Side-chain swaps in a minibinder against a Bacteroidota carrier domain

This site on a carrier domain-containing protein from Bacteroidota mixes exposed nonpolar side chains with acidic and small polar ones. A binder has to cover the former without leaving the latter cut off from both water and hydrogen-bond partners. All structures and outcomes here are computed predictions, untested by experiment.

Target sequence: MTKDEIKAEIKGVIEPYVMQKELLDNLSDEIQLIGDLKINSAHVVDIVLDIEEKYDITIDDESINKMNTIGEAIEVILEKMKKD

Starting binder: SPESEEERRRRAEMVREKNKFFAKLAIPEIKEKAEESGGKTLEEVLEEYLDLVRAVVDRLKETYGVNGEEEFMAELNRLIEEAKNQ

Backbone model:
């Protein structure tokens, strides 16, 4: 899968939790899940679990710490899928 | 079997890792809400979070088959006590 395809799918995963929906119209790689999108901590856990189920991957603690922005999340997902 | 026991340990570890991640994010949120409230204690705000905490615990139980609620609540309460000393 391409980075653009994964970004589009991530947009669908996070959309239920995003308060400012207009940010999803131009979802840049630098957008922060907590700081910019205002997603609370419990919903970040749900998002991580949803991603793990969607791509059949395991996101460990080290990888979670790297997933602060949309771009970083895409890279973690790509990395974990290549090992599968 | 040895494989089944090893699998259970791995699942329990994943639950602990996810709970630690949640706790690391939740404490600053609880502190901010308590400050914004102008009068609520951290415990009172944590009480408002309990439905979310339960949802996370239930989601992890569904995903990994491990109920980590007791250990997780102890960790959250410990971190709340630690935060009071700041």
């Amino acid at each position: 899968m391409t980075k653009d395809e994964i970004k589009a799918e991530i947009k669908g995963v996070i959309e239920p939790y995003v308060m400012q929906k207009e940010l999803l119209d131009n979802l840049s790689d630098e957008i922060q899940l907590i700081g910019d999108l205002k997603i609370n901590s419990a919903h970040v856990v749900d998002i991580v679990l949803d991603i793990e189920e969607k791509y059949d991957i395991t996101i460990d603690d080290e990888s979670i710490n790297k997933m602060n922005t949309i771009g970083e999340a895409i890279e973690v997902i790509l990395e974990k899928m290549k090992k599968d | 079997s040895p494989e089944s026991e090893e699998e259970r340990r791995r699942r329990a570890e994943m639950v602990r890792e996810k709970n630690k991640f949640f706790a690391k994010l939740a404490i600053p949120e609880i502190k901010e809400k308590a400050e914004e409230s102008g009068g609520k204690t951290l415990e009172e705000v944590l009480e408002e979070y309990l439905d979310l905490v339960r949802a996370v615990v239930d989601r992890l139980k569904e995903t990994y088959g491990v109920n980590g609620e007791e250990e997780f609540m102890a960790e959250l309460n410990r971190l709340i006590e630690e935060a009071k000393n700041q």

The binder meets the target with its first two helices. Swapped positions always belong to the binder, and each mutant is made from, and compared with, the best design so far.

The first mutant swaps F to Y at positions 21 and 22 in helix 1. F21 rests on target V44, V45 and I64, and F22 on target S41, A42 and V45. The pair is predicted to impair binding greatly. No reliable placement emerges; burying a hydroxyl may be costly, but either swap could be responsible.

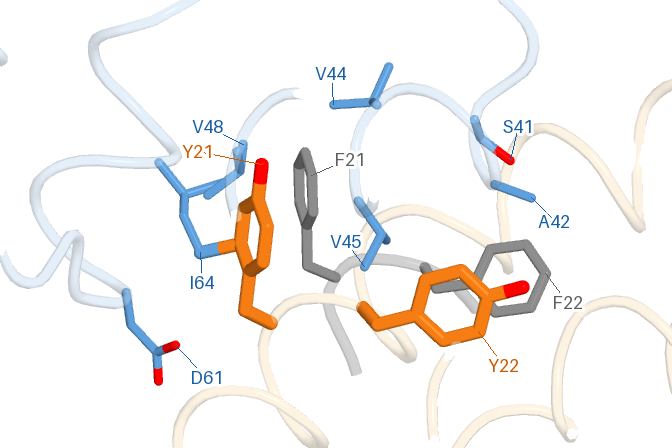
F to Y at positions 21 and 22 (old side chains gray, new orange), with target residues including S41, V44, V45 and I64 in blue. The close-ups each come from a single predicted structure, whose polar contacts are dashed; the text counts only contacts that most of the models share.

Next come E to N at position 17, K to W at 18 and E to S at 29. E17 grazes target D60 and D61. K18 touches target L49, pairs with E52 and hydrogen-bonds to the I59 backbone, while E29 hydrogen-bonds to target S41. Predicted binding is severely impaired. The bound arrangement is uncertain, plausibly because several polar links disappear together.

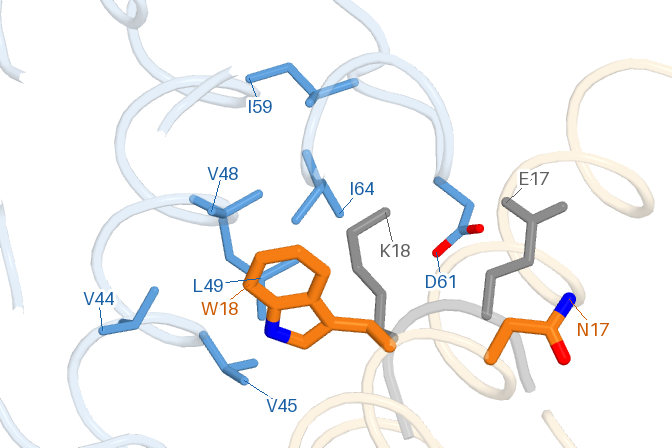
K to W at position 18 and E to N at 17, overlaid on the earlier pose near target L49, I59 and D61.

A single swap, E to L at position 29, replaces the carboxylate that bonds to both the backbone and the side chain of target S41. It is predicted to impair binding sharply. Leucine's side chain can make neither bond, which probably explains why the binder finds no definite position.

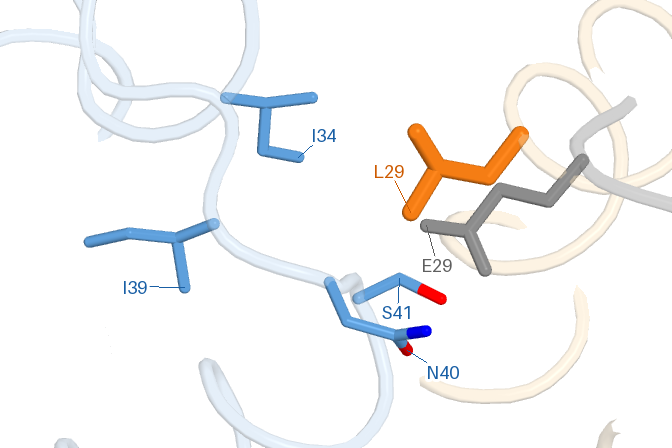
E to L at position 29, beside target I34, N40 and S41.

Another mutant combines K to R at position 18 with R to K at 59. K18 pairs with target E52; R59, in helix 2, pairs with target D46, D50 and E53 and lies against L49. A large impairment of binding is predicted, with no dependable docking. Since both charges are preserved, reach or hydrogen-bond geometry likely matters at one or both positions.

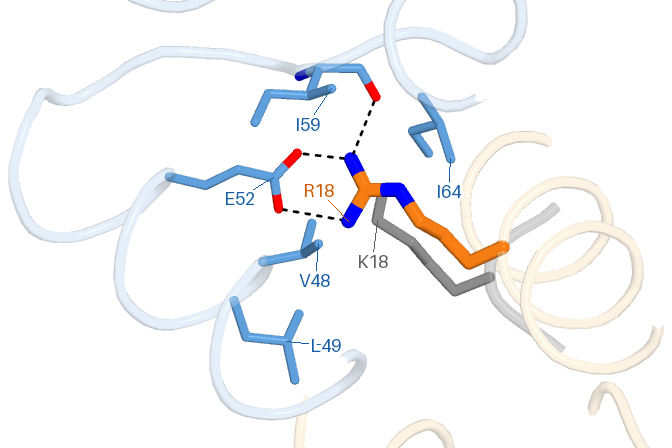
K to R at position 18, with target L49, E52 and I59.

F to N at position 22, L to S at 52 and V to W at 56 alter three residues that all touch target A42. Together they are predicted to impair binding heavily. The new contacts are unclear, though lost nonpolar cover or crowding by tryptophan could be the cause.

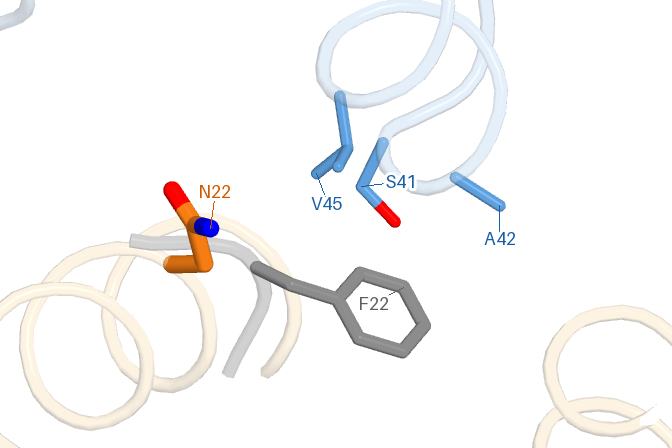
F to N at position 22, overlaid on the earlier pose near target S41, A42 and V45.

L to Y at position 60 changes a helix 2 residue that leans on target L49. Modelled binding is impaired, though less drastically than in the preceding mutants. The placement is again doubtful, and the ring may be too bulky for this spot.

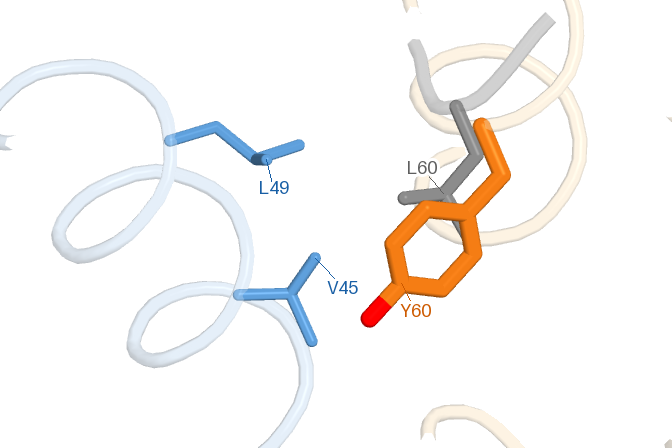
L to Y at position 60, with target V45 and L49.

Y to M at position 49 concerns a helix 2 residue with no lasting target contact. The swap is predicted to improve binding and is carried forward. Methionine makes no steady contact either, and binder E29 loses its packing against target S41 while keeping the hydrogen bonds. The contacts do not explain the gain.

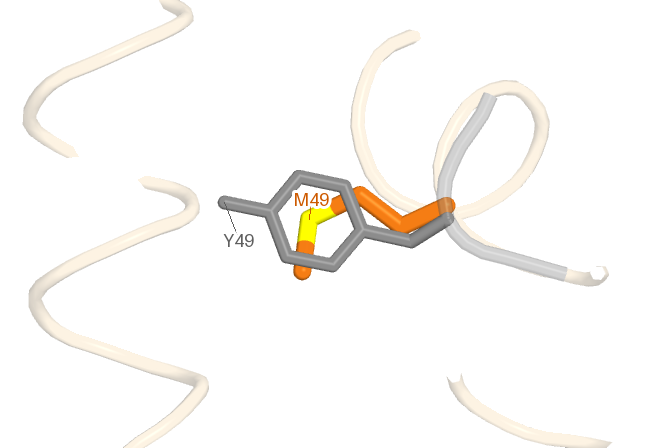
Y to M at binder position 49, with no target residue near enough to draw.

On this background come L to I at position 25, L to F at 52 and Y to R at 64. L25 sits against target I34, S41 and V44, L52 against target A42, and Y64 against target L49. The combination strongly impairs predicted binding. No trustworthy complex results, and any of the three could have disturbed the packing.

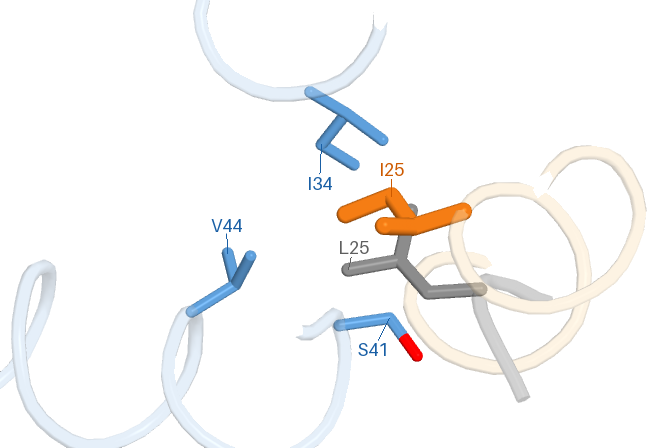
L to I at position 25, among target I34, S41 and V44.

The next mutant joins A to T at position 26 with L to W at 60. A26 only brushes target S41, and L60 meets target L49. Binding is predicted to be much impaired, and the pose is unsettled. Both swaps add bulk, and the earlier tyrosine suggests that position 60 dislikes large rings, though threonine may contribute.

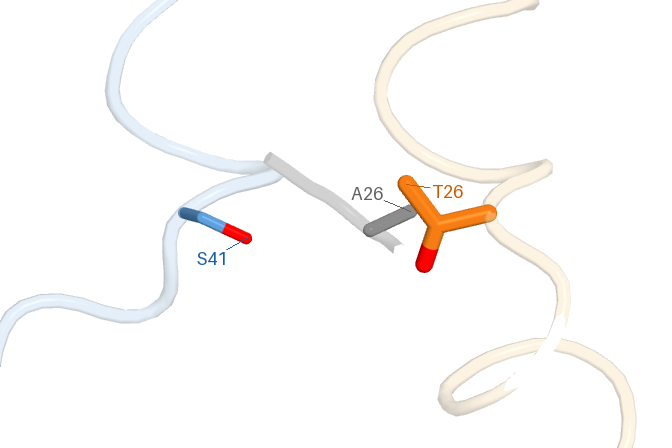
A to T at position 26, beside target S41.

F to S at position 22, A to N at 26 and T to L at 63 follow. F22 covers target S41, A42 and V45, whereas A26 and T63 just reach target S41 and L49, respectively. The prediction is a severe impairment of binding, without a clear docking mode. Losing the ring is a plausible cause, but it is not isolated.

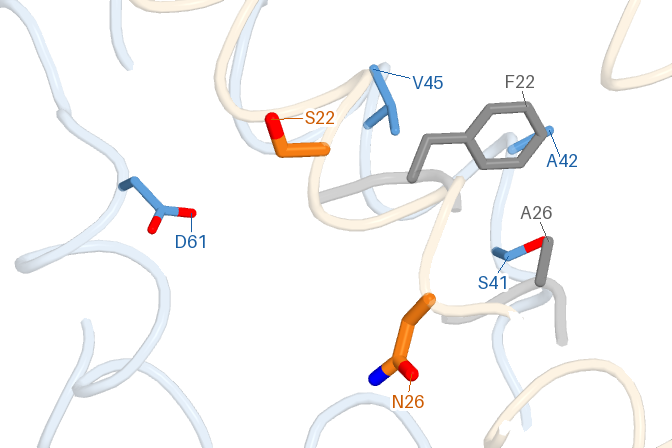
F to S at position 22 and A to N at 26, overlaid on the earlier pose near target S41, A42 and V45.

F to D at position 21 accompanies E to K at 29. In the best design so far, F21 contacts target V44, V45, V48 and I64, and E29 bonds to target S41. These swaps greatly impair computed binding. The geometry is unreliable, but aspartate would put charge against a nonpolar patch, and lysine cannot accept hydrogen bonds as glutamate does.

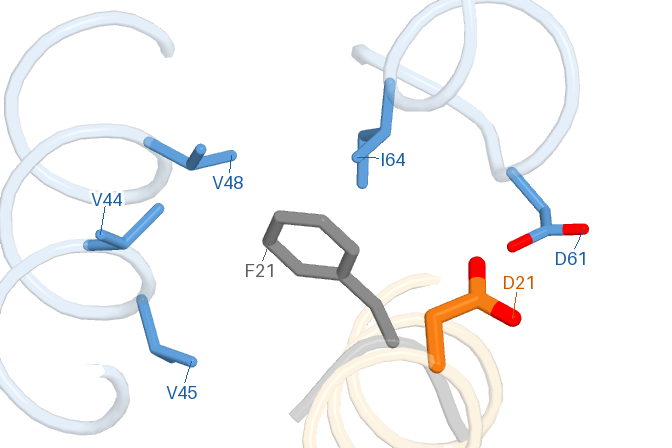
F to D at position 21, overlaid on the earlier pose near target V44, V45, V48 and I64.

E to D at position 29 shortens the partner of target S41 by one methylene. This is predicted to impair binding markedly, leaving no well-defined complex. Taken with the leucine result, it suggests that the carboxylate needs glutamate's full reach.

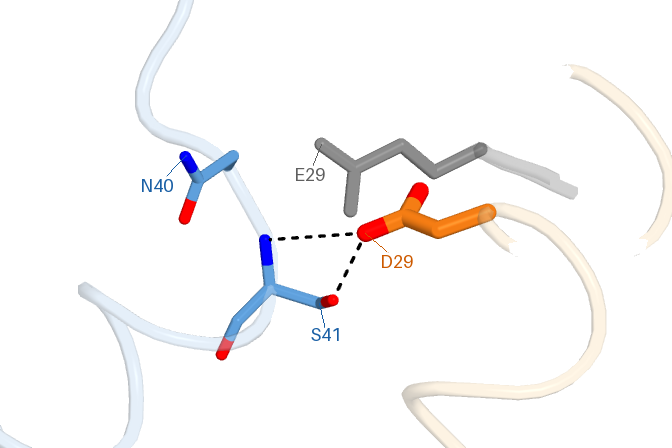
E to D at position 29, with target N40 and S41.

K to E at position 18 and L to M at 60 replace the partners of target E52 and L49, respectively. Expected binding is badly impaired. No firm placement is found; repulsion between the new glutamate and target E52 is a likely factor, although methionine's share is unknown.

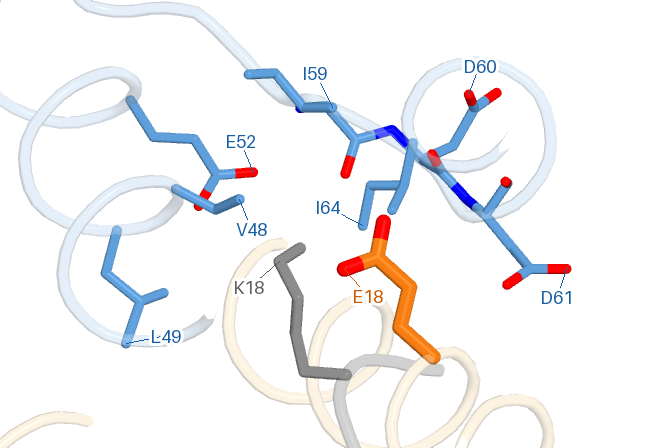
K to E at position 18, overlaid on the earlier pose near target L49, E52 and I59.

F to I at position 21 is paired with F to Y at 22. The first ring lies on target V44, V45, V48 and I64, the second on target S41, A42 and V45. This mutant is predicted to improve binding greatly, and both swaps are kept. I21 touches target D60, D61 and I64, while Y22 retains the contacts of F22. Binder K18 gains packing against target V48 and binder K20 against target D61, although binder E17 comes close to the like-charged target D60.

The smaller, branched isoleucine may let helix 1 settle closer to this stretch of the target. Y22 also appeared in the first mutant, which points to position 21 as the difference, but the comparison is imperfect because position 49 has changed too.

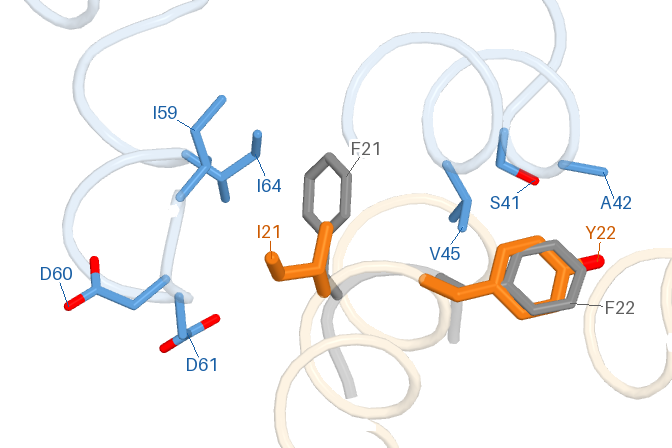
F to I at position 21 and F to Y at 22, with target S41, A42, V45, D60, D61 and I64.

E to H at position 17 removes the acid that lies against target D60 and hydrogen-bonds to the D61 backbone. The swap is predicted to impair binding severely. Histidine's contacts cannot be assigned, but the backbone bond apparently matters more than relief from charge repulsion.

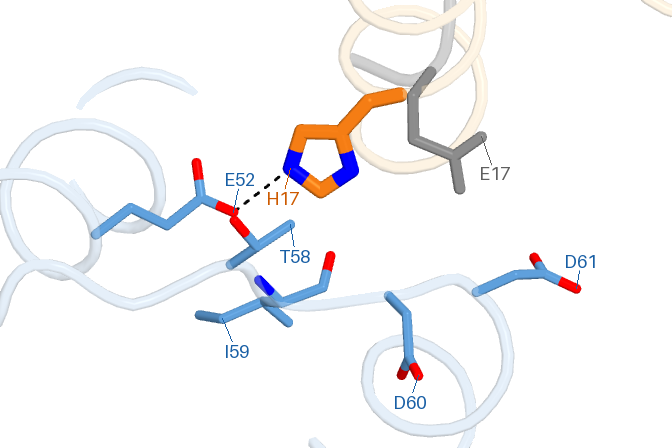
E to H at position 17, near target T58, D60 and D61.

Y to F at position 22, L to D at 52 and F to L at 72 span all three helices. Y22 covers target S41, A42 and V45, L52 touches target A42, and F72 has no persistent target contact. Predicted binding improves, and all three are kept. F22 and D52 hold the same contacts as their predecessors, and L72 stays off the interface. Binder L25 gains contact with target I34 and binder V56 with target V45, while E17 stops pressing on target D60. A subtle reseating may underlie the gain, which cannot be credited to any one swap.

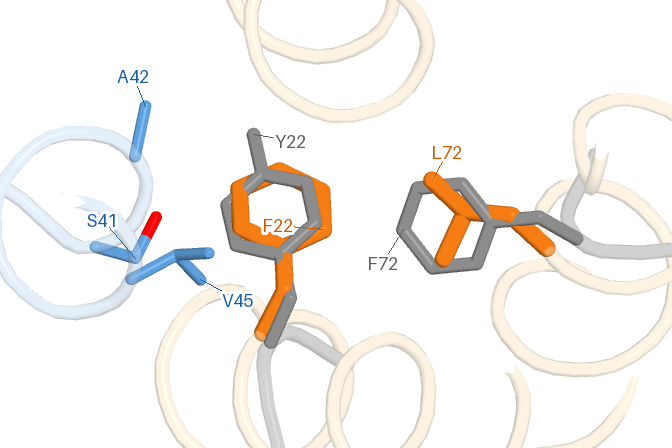
Y to F at position 22 and F to L at 72, with target S41, A42 and V45.

This last mutant is the best overall, with greatly improved predicted binding relative to the start. It differs by I21, M49, D52 and L72, position 22 having returned to F.

Final binder: SPESEEERRRRAEMVREKNKIFAKLAIPEIKEKAEESGGKTLEEVLEEMLDDVRAVVDRLKETYGVNGEEELMAELNRLIEEAKNQ

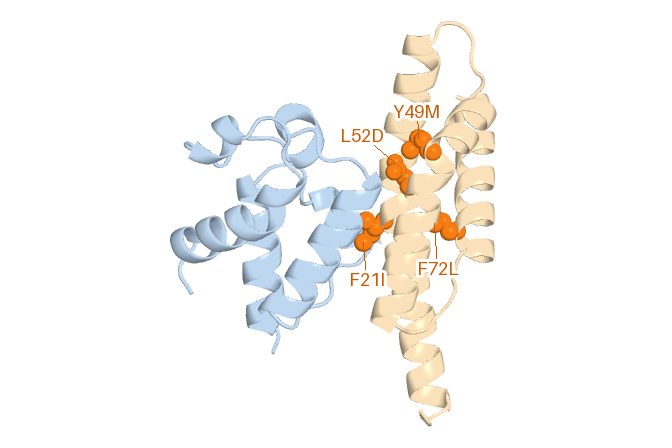
The final complex, with the target pale blue, the binder pale orange and side chains that differ from the start as orange spheres.

Against this target, the predictions favor a closely fitted nonpolar center: isoleucine at binder position 21 against target I64, an aromatic ring at 22 over target S41, A42 and V45, and leucine at 25 against target I34 and V44. Modest aliphatic residues at 56 and 60 extend the cover over target A42, V45 and L49.

Around that center, they favor precisely placed polar groups. Glutamates at binder positions 29 and 17 bond to target S41 and the D61 backbone, respectively. Binder K18 pairs with target E52, binder K24 with target D61, and binder R59 with target D46 and D50. Single swaps argue against shortening or removing the acid at 29, placing histidine at 17, or placing tyrosine at 60. Combined swaps argue, less directly, against replacing K18 or R59, tyrosine or aspartate at 21, and small polar residues at 22.